The starting design is a 68-residue helical minibinder set against the sucrose-specific IIC component of the PTS system from Erwiniaceae, or possibly one domain of it. All structures and effects on binding described here come from computer predictions, not from measurements.

Target sequence: MEHQRLATAVLAALGGADNLATLRYCASRVRIRLHDSAQLDRQLIEQQPSVRALLEVTVAPQLTELQLVMGPGQARPLYQALVELVGKK

Starting binder: PSRDEMISISKRFVKWLKQFPDEWDEEEREFIQAFEDFIRTRSEETFQRLREKFEQLEITAETILSSQ

The predicted pose of the binder on its target:
Amino acid sequence: MEHQRLATAVLAALGGADNLATLRYCASRVRIRLHDSAQLDRQLIEQQPSVRALLEVTVAPQLTELQLVMGPGQARPLYQALVELVGKK
Amino acid sequence: PSRDEMISISKRFVKWLKQFPDEWDEEEREFIQAFEDFIRTRSEETFQRLREKFEQLEITAETILSSQ
């Protein structure tokens, strides 16, 4: 329940499911690439208490990845909730 | 950070990452390997490799560790 509410807010802040180009996770972060970075609402994401930081990492020339640094064990549940929301459209 | 601070942060972050061994991405795996290689050898070459990998994850590590 709480992860679904967090994922809903995060997805809206990312510009919705159609704006997500890739979605991955690791132990420390949820890793996201957007089609249109102008749709990102950075403040909304940073206001979520479970998101410890929002990083913008240049992973290649002209390619920036958003990385949500999560608390212990929280990256996978957020990722799974985002995948579920994107699949429901 | 100083050399000693970087090693201390790295040790703490490796301990944290080891709680989630099935979830590491390549960047996290390479960092752990570089840290363990440095600890085993204490050489300048392995230190420079650790520093390179640490710079990729420094903000992530400090963010996670500061919240504990």

The binder lies across the target's strands and neighbouring loops. Trp16, in its first helix, rests on target Ala27 and Ser28, and Phe20, in the following loop, covers Pro72 and Gly73. An acidic stretch of Glu23, Asp25, Glu27 and Glu28 runs into the second helix, facing the target's Cys26–Ser28 loop and nearby arginines. From the third helix, Ile59, Thr60, Thr63, Ile64 and Ser67 meet a surface that includes target Arg52, Leu55 and Val69. Each mutant is compared with the parent sequence, the best design up to that point, which is initially this one.

What does E28A + T60E do? It is predicted to weaken binding greatly, and no reliable pose emerges. Binder Glu28 hydrogen-bonds to the target's backbone at Ala27 and Ser28 and forms a salt bridge with Arg29, none of which alanine's methyl group can do. The other edit puts a charge where Thr60 lies against target Arg29 and hydrophobic Val69. Either could be responsible.

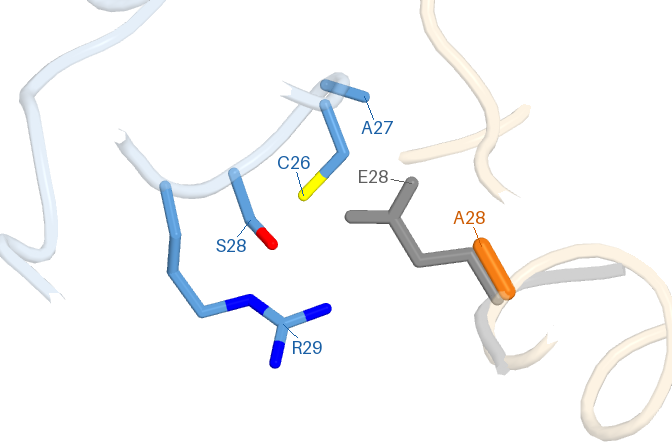
E28A laid onto the parent's pose near target Cys26 to Arg29, with the old side chain gray, the new one orange and target residues blue. Throughout, dashed lines are the polar contacts of just the one model drawn; some don't hold up in repeat predictions, and the text doesn't count them.

How does F13L + E23S fare? Predicted binding falls sharply, leaving the placement uncertain. Binder Phe13 only grazes target Ser28, whereas Glu23 lies along Tyr25, Ala27 and Arg76 and makes a backbone hydrogen bond with Ala27. Serine may be too short to cover that surface, though the smaller leucine could also disturb the binder's own packing.

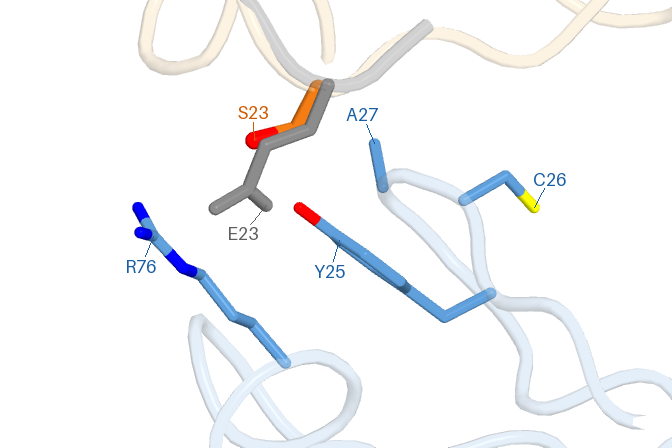
E23S laid onto the parent's pose beside target Tyr25, Ala27 and Arg76.

What happens with E23W + I64Y? The pair is expected to weaken binding substantially. Trp23 keeps the contacts of Glu23, including the backbone bond. Tyr64, in the third helix, retains isoleucine's contacts with target Ser28 and Val69, extends along Met70 to Pro72, and hydrogen-bonds to the backbone of Gly71 and Gly73. Binder Phe20 meanwhile loses Pro72, so the tyrosine may be crowding an existing contact as it makes new ones.

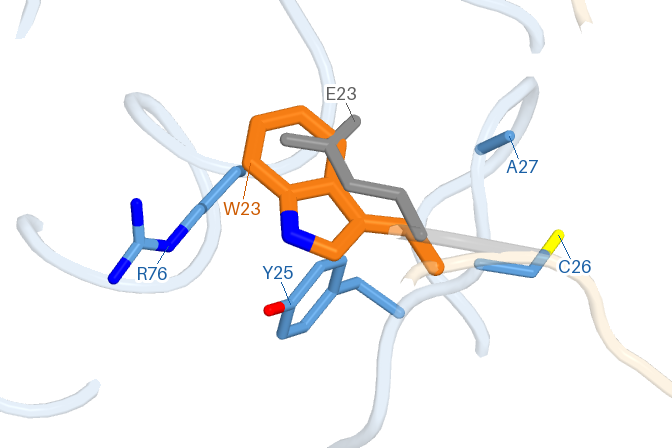
E23W with target Tyr25, Cys26, Ala27 and Arg76.

What is the effect of D25F + L57V? Modelled binding is far weaker, with no dependable pose. In the binder's loop, Asp25 touches target Cys26 and pairs with both Arg29 and Arg31, salt bridges that phenylalanine cannot form. Leu57, in the third helix, merely brushes Arg29. The lost charge is a plausible cause, but the edits are not separated here.

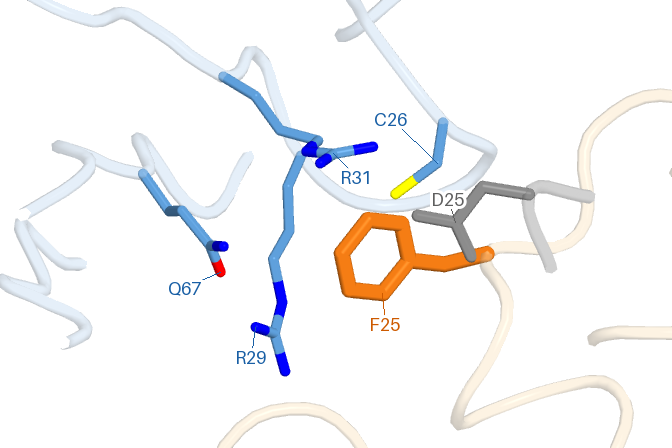
D25F with target Cys26, Arg29, Arg31 and Gln67.

And W16I? This edit is predicted to weaken binding severely, and the binder is no longer placed with confidence. Trp16 lays a broad, flat ring against target Ala27 and Ser28. The smaller, branched isoleucine presumably cannot cover the same area, and in this sequence nothing appears to make up for it.

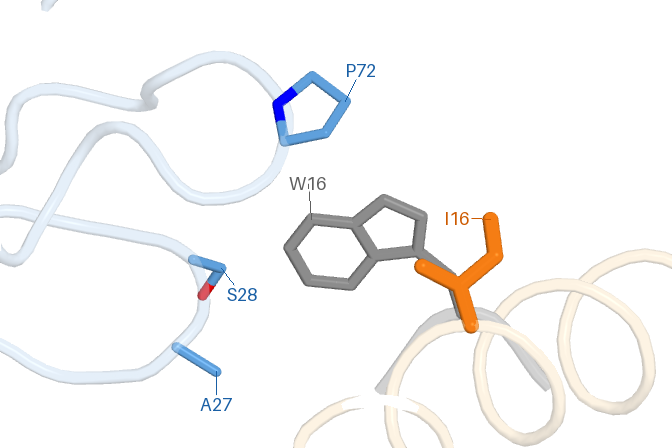
W16I laid onto the parent's pose near target Ala27, Ser28 and Pro72.

What comes of E28D + I64A? The prediction is a large loss of binding, without a trustworthy pose. Both edits shorten interface side chains. Aspartate keeps the charge of Glu28 but has less reach toward the target's Ala27 to Arg29, while alanine removes most of the bulk that Ile64 sets against Ser28 and Val69. Their shares of the loss are unknown.

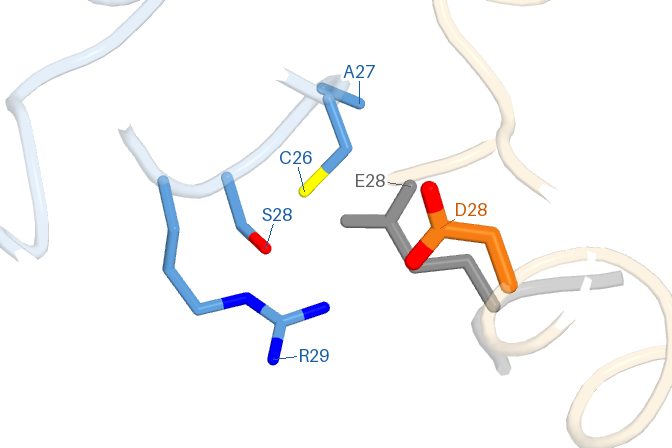
E28D laid onto the parent's pose beside target Cys26 to Arg29.

What does F20I change? It is expected to weaken binding considerably. Phe20 covers target Pro72 and Gly73, but Ile20 touches Ala27 instead, and binder Trp16 loses its contact with Ser28. Aromatic rings often stack well on proline and on the exposed backbone of glycine, so flat shape probably matters here as well as hydrophobicity.

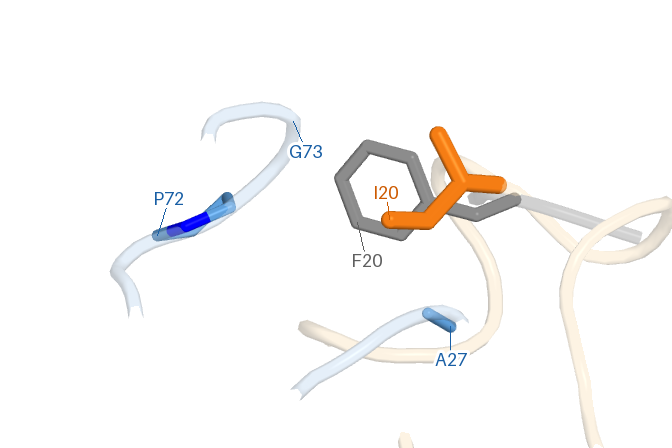
F20I with target Ala27, Pro72 and Gly73.

How does L57D turn out? Computed binding drops steeply, and no convincing pose remains. Binder Leu57 hardly touches target Arg29, so lost contacts explain little. Aspartate might seem a good partner for an arginine, but it favors helices much less than leucine does and may unsettle the packing of the third helix.

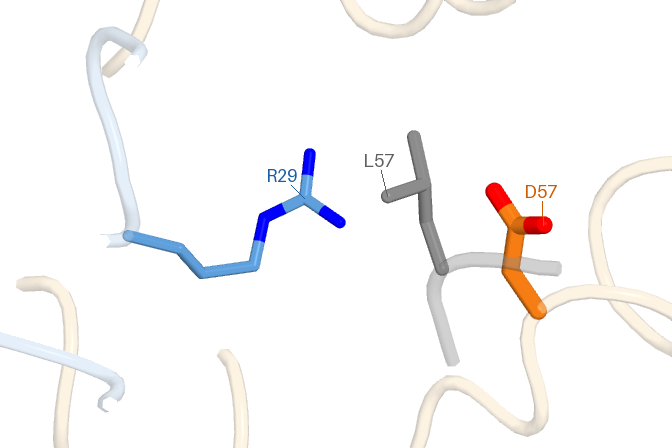
L57D laid onto the parent's pose near target Arg29.

What about E23Q + T63I? Together they are predicted to weaken binding markedly, leaving the binder's position unresolved. Glutamine matches Glu23 in size but removes a negative charge next to target Arg76. Isoleucine replaces the hydroxyl of Thr63, which sits on target Arg52 and Val69, with more hydrocarbon. Neither edit can be singled out.

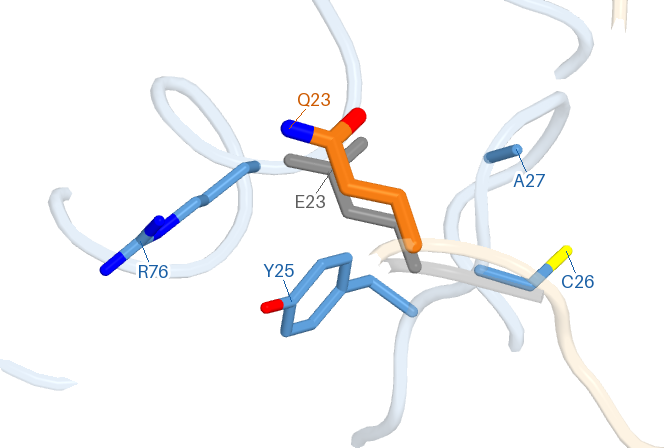
E23Q laid onto the parent's pose beside target Tyr25, Ala27 and Arg76.

What does E58K do? It is predicted to strengthen binding, and this mutant becomes the parent sequence. Neither glutamate nor lysine at this third-helix position makes a lasting contact with the target, so the contacts do not explain the gain. Reversing the charge might ease repulsion within an acidic binder and steady the helix.

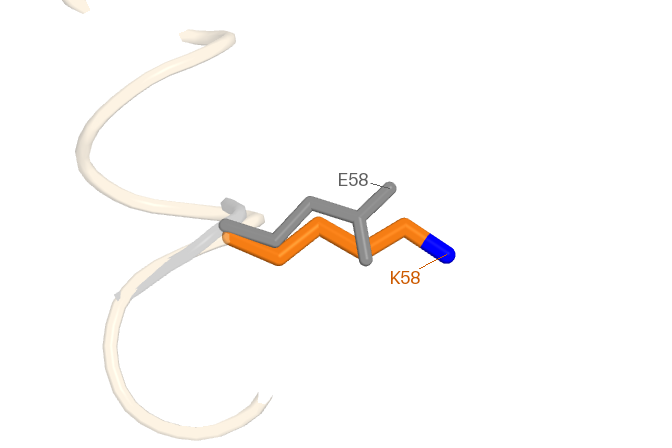
E58K, with no target residue close enough to be drawn.

How does W16I + E62I fare? Predicted binding strengthens, and both edits join Lys58 in the parent sequence. Trp16, which in the outgoing parent touches target Ala27, Ser28 and Pro72, gives way to an isoleucine that keeps only Pro72. Binder Ile64 also gains contact with Pro72, while position 62 has no steady contact before or after. Since W16I alone lowers predicted binding in the starting design, its effect seems to depend on Lys58, Ile62 or both. Neither new edit can take the credit alone.

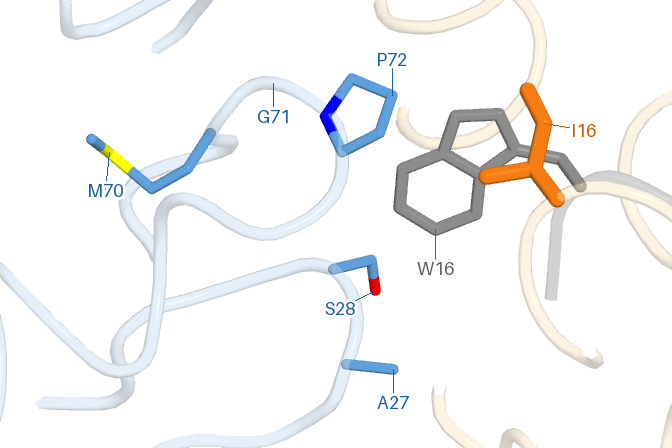
W16I with target Ala27, Ser28 and Met70 to Pro72.

What happens with F13W + F20I? This mutant is expected to bind far more weakly, and it adopts a different pose. Where Phe13 skims target Ser28, Trp13 lies against Arg29, Leu55 and Val69, the surface the third helix occupies in the parent. Ile20 sits on Ser28, away from Pro72 and Gly73. These contacts reflect a rearranged complex, and either edit could drive the move.

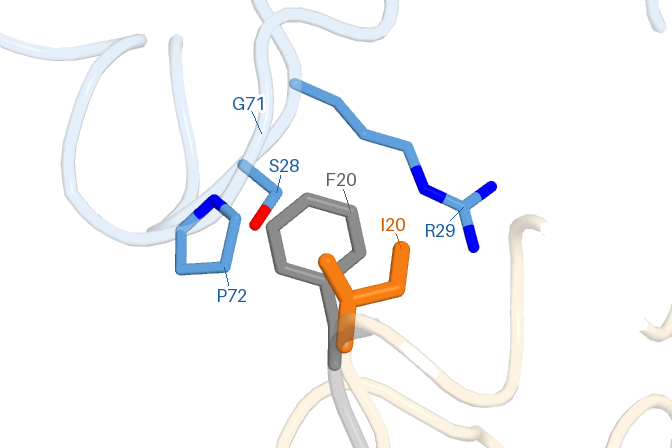
F20I, with the old binder laid onto the new pose, near target Ser28, Arg29 and Pro72.

What is the result of D25Q? A large weakening of binding is predicted, with the binder docked differently. The salt bridges from Asp25 to target Arg29 and Arg31 disappear, and Gln25 hydrogen-bonds to target Gln67 instead. This single edit suggests that a longer, neutral amide cannot stand in for a compact carboxylate at these arginines.

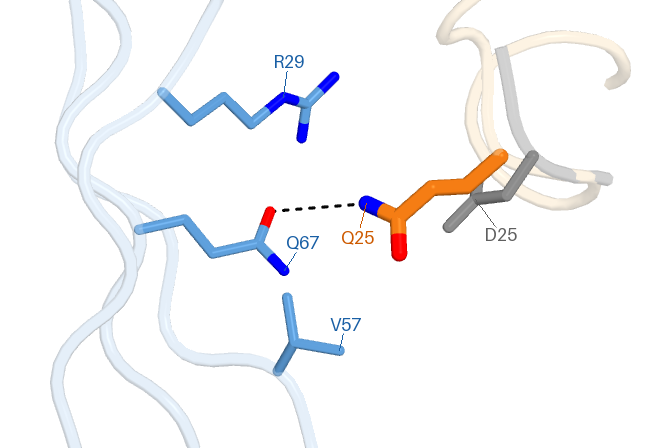
D25Q, with the old binder laid onto the new pose, near target Arg29, Val57 and Gln67.

And I64Q? It is predicted to weaken binding drastically, and the model settles on no firm pose. Binder Ile64 now nestles against target Ser28, Val69 and Pro72, a largely nonpolar patch that probably offers little to a flexible, polar glutamine. A need for a medium-sized hydrophobic side chain would also fit the earlier pairs containing alanine or tyrosine here.

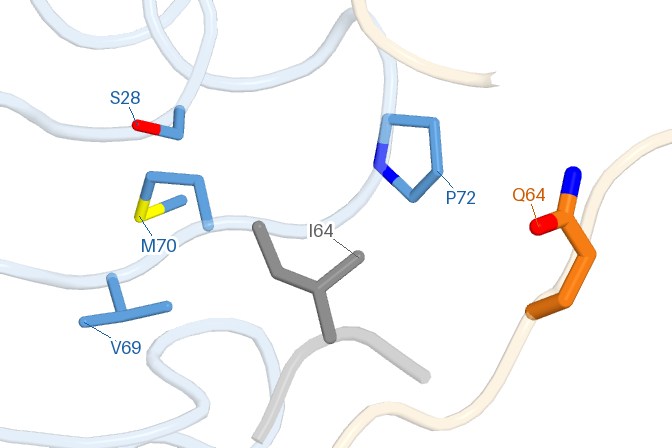
I64Q laid onto the parent's pose near target Ser28, Val69 and Pro72.

What comes of E23W + D25E? Expected binding is much weaker, and the pose cannot be pinned down. Tryptophan brings bulk and removes charge beside target Tyr25 and Arg76. Glutamate preserves the charge of Asp25 but lengthens the side chain, possibly misaligning it with Arg29 and Arg31. The two effects cannot be told apart.

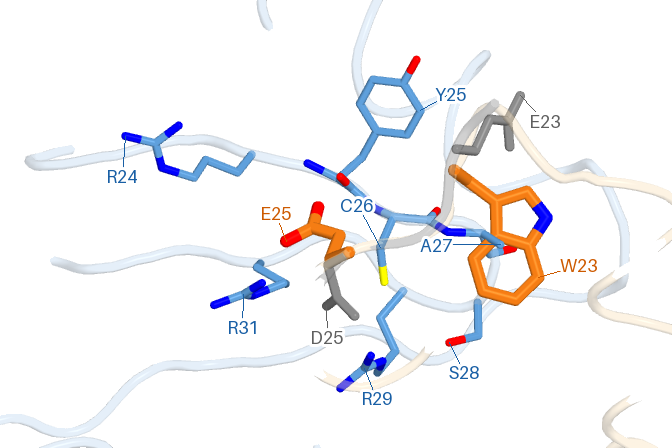
E23W + D25E laid onto the parent's pose along target Arg24 to Arg29 and Arg31.

How does L17Y + Q68D turn out? The predicted loss of binding is large, and the pose shifts. Leu17, in the first helix, scarcely reaches target Ala27 and Ser28; Tyr17 presses on both and on Pro72, and hydrogen-bonds to Ser28. At the binder's tip, Asp68 loses the faint contact of Gln68 with Pro72. Binder Glu23 gains a salt bridge to Arg76, but Glu28 and Thr60 let go of Arg29, and Ile59 leaves Leu55. The tyrosine may act as a wedge, though it is not tested alone.

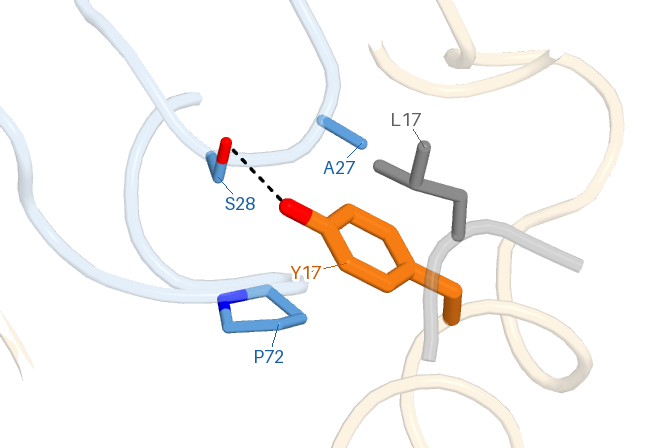
L17Y with target Ala27, Ser28 and Pro72.

What does S67P change? Binding is predicted to weaken sharply, with a shift in pose. Ser67 touches and hydrogen-bonds to target Arg52, whereas proline holds no steady contact. Binder Phe13 gains Ser28 and Glu27 gains Arg31, but Ile59 slips off Leu55 and Thr60 off Arg29 and Val69. Proline lacks both the hydroxyl and a backbone NH, so it may distort the end of the third helix as well as breaking the bond.

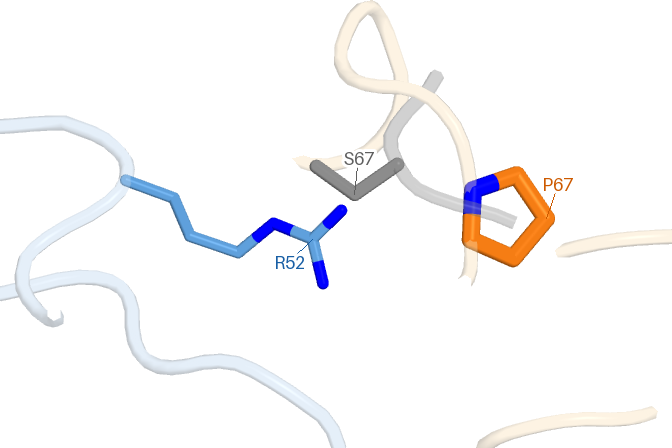
S67P with target Arg52.

What does E28D do by itself? Modelled binding is far weaker. Of the network Glu28 makes with target Cys26 to Arg29, aspartate keeps only the hydrogen bond to the Ala27 backbone. Binder Asp25 also loses its salt bridge to Arg29, although Glu27 gains one to Arg31. With the charge unchanged, the likely cause is a side chain one carbon too short.

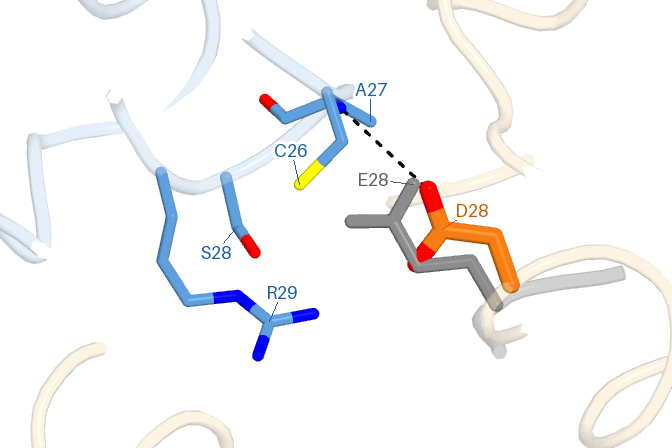
E28D with target Cys26 to Arg29.

What is the effect of F20I + T63I? The pair is predicted to weaken binding, though less drastically than the earlier mutants carrying either edit. Ile20 again trades target Pro72 and Gly73 for Ala27. Ile63 keeps threonine's contacts with Arg52 and Val69 and adds Ala53, while the backbone of binder Ile64 gains a hydrogen bond to Arg52. These additions may partly offset the missing ring, but T63I is not tested alone.

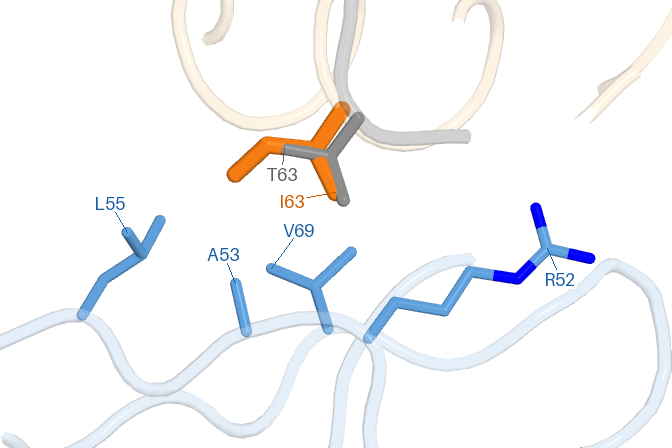
T63I with target Arg52, Ala53, Leu55 and Val69.

The best design overall carries W16I + E58K + E62I. It is predicted to bind far more strongly than the starting design, with a confidently modelled interface.

Final binder: PSRDEMISISKRFVKILKQFPDEWDEEEREFIQAFEDFIRTRSEETFQRLREKFEQLKITAITILSSQ

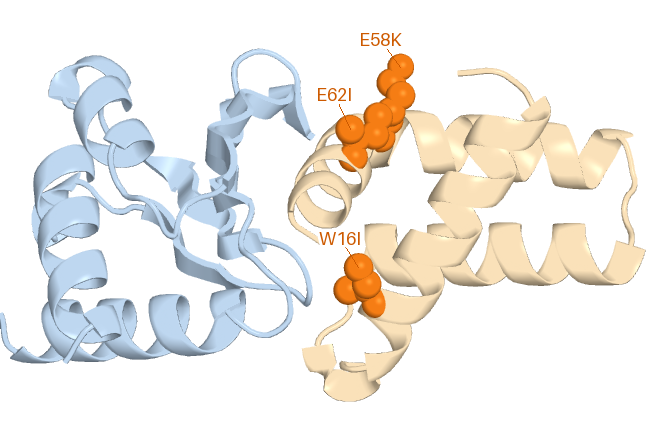
The whole final complex, with the target pale blue, the binder pale orange and side chains that differ from the start as orange spheres.

For this target, the predictions favor an acidic stretch with precise reach: glutamate at binder position 28 for the target's Ala27–Ser28 backbone and Arg29, and aspartate at 25 for Arg29 and Arg31, supported by Glu27. Glu23 also looks worth keeping, although it is only ever changed alongside another residue. Around target Pro72 and Val69, they favor a flat aromatic ring at binder position 20 and a branched hydrophobic side chain at 64. The third helix is best left seated through Ile59, Thr60 and Thr63, with Ser67 hydrogen-bonding to target Arg52. Away from direct contact, Lys58 is favored, and Ile16 is favored only in the company of Lys58 and Ile62.

The predictions argue against shortening Glu28, neutralizing Asp25, removing the ring of Phe20, making position 64 polar, or placing aspartate at 57 or proline at 67. Larger aromatics at 13, 17 or 64 also call for caution, since the mutants carrying them gain new contacts while giving up established ones.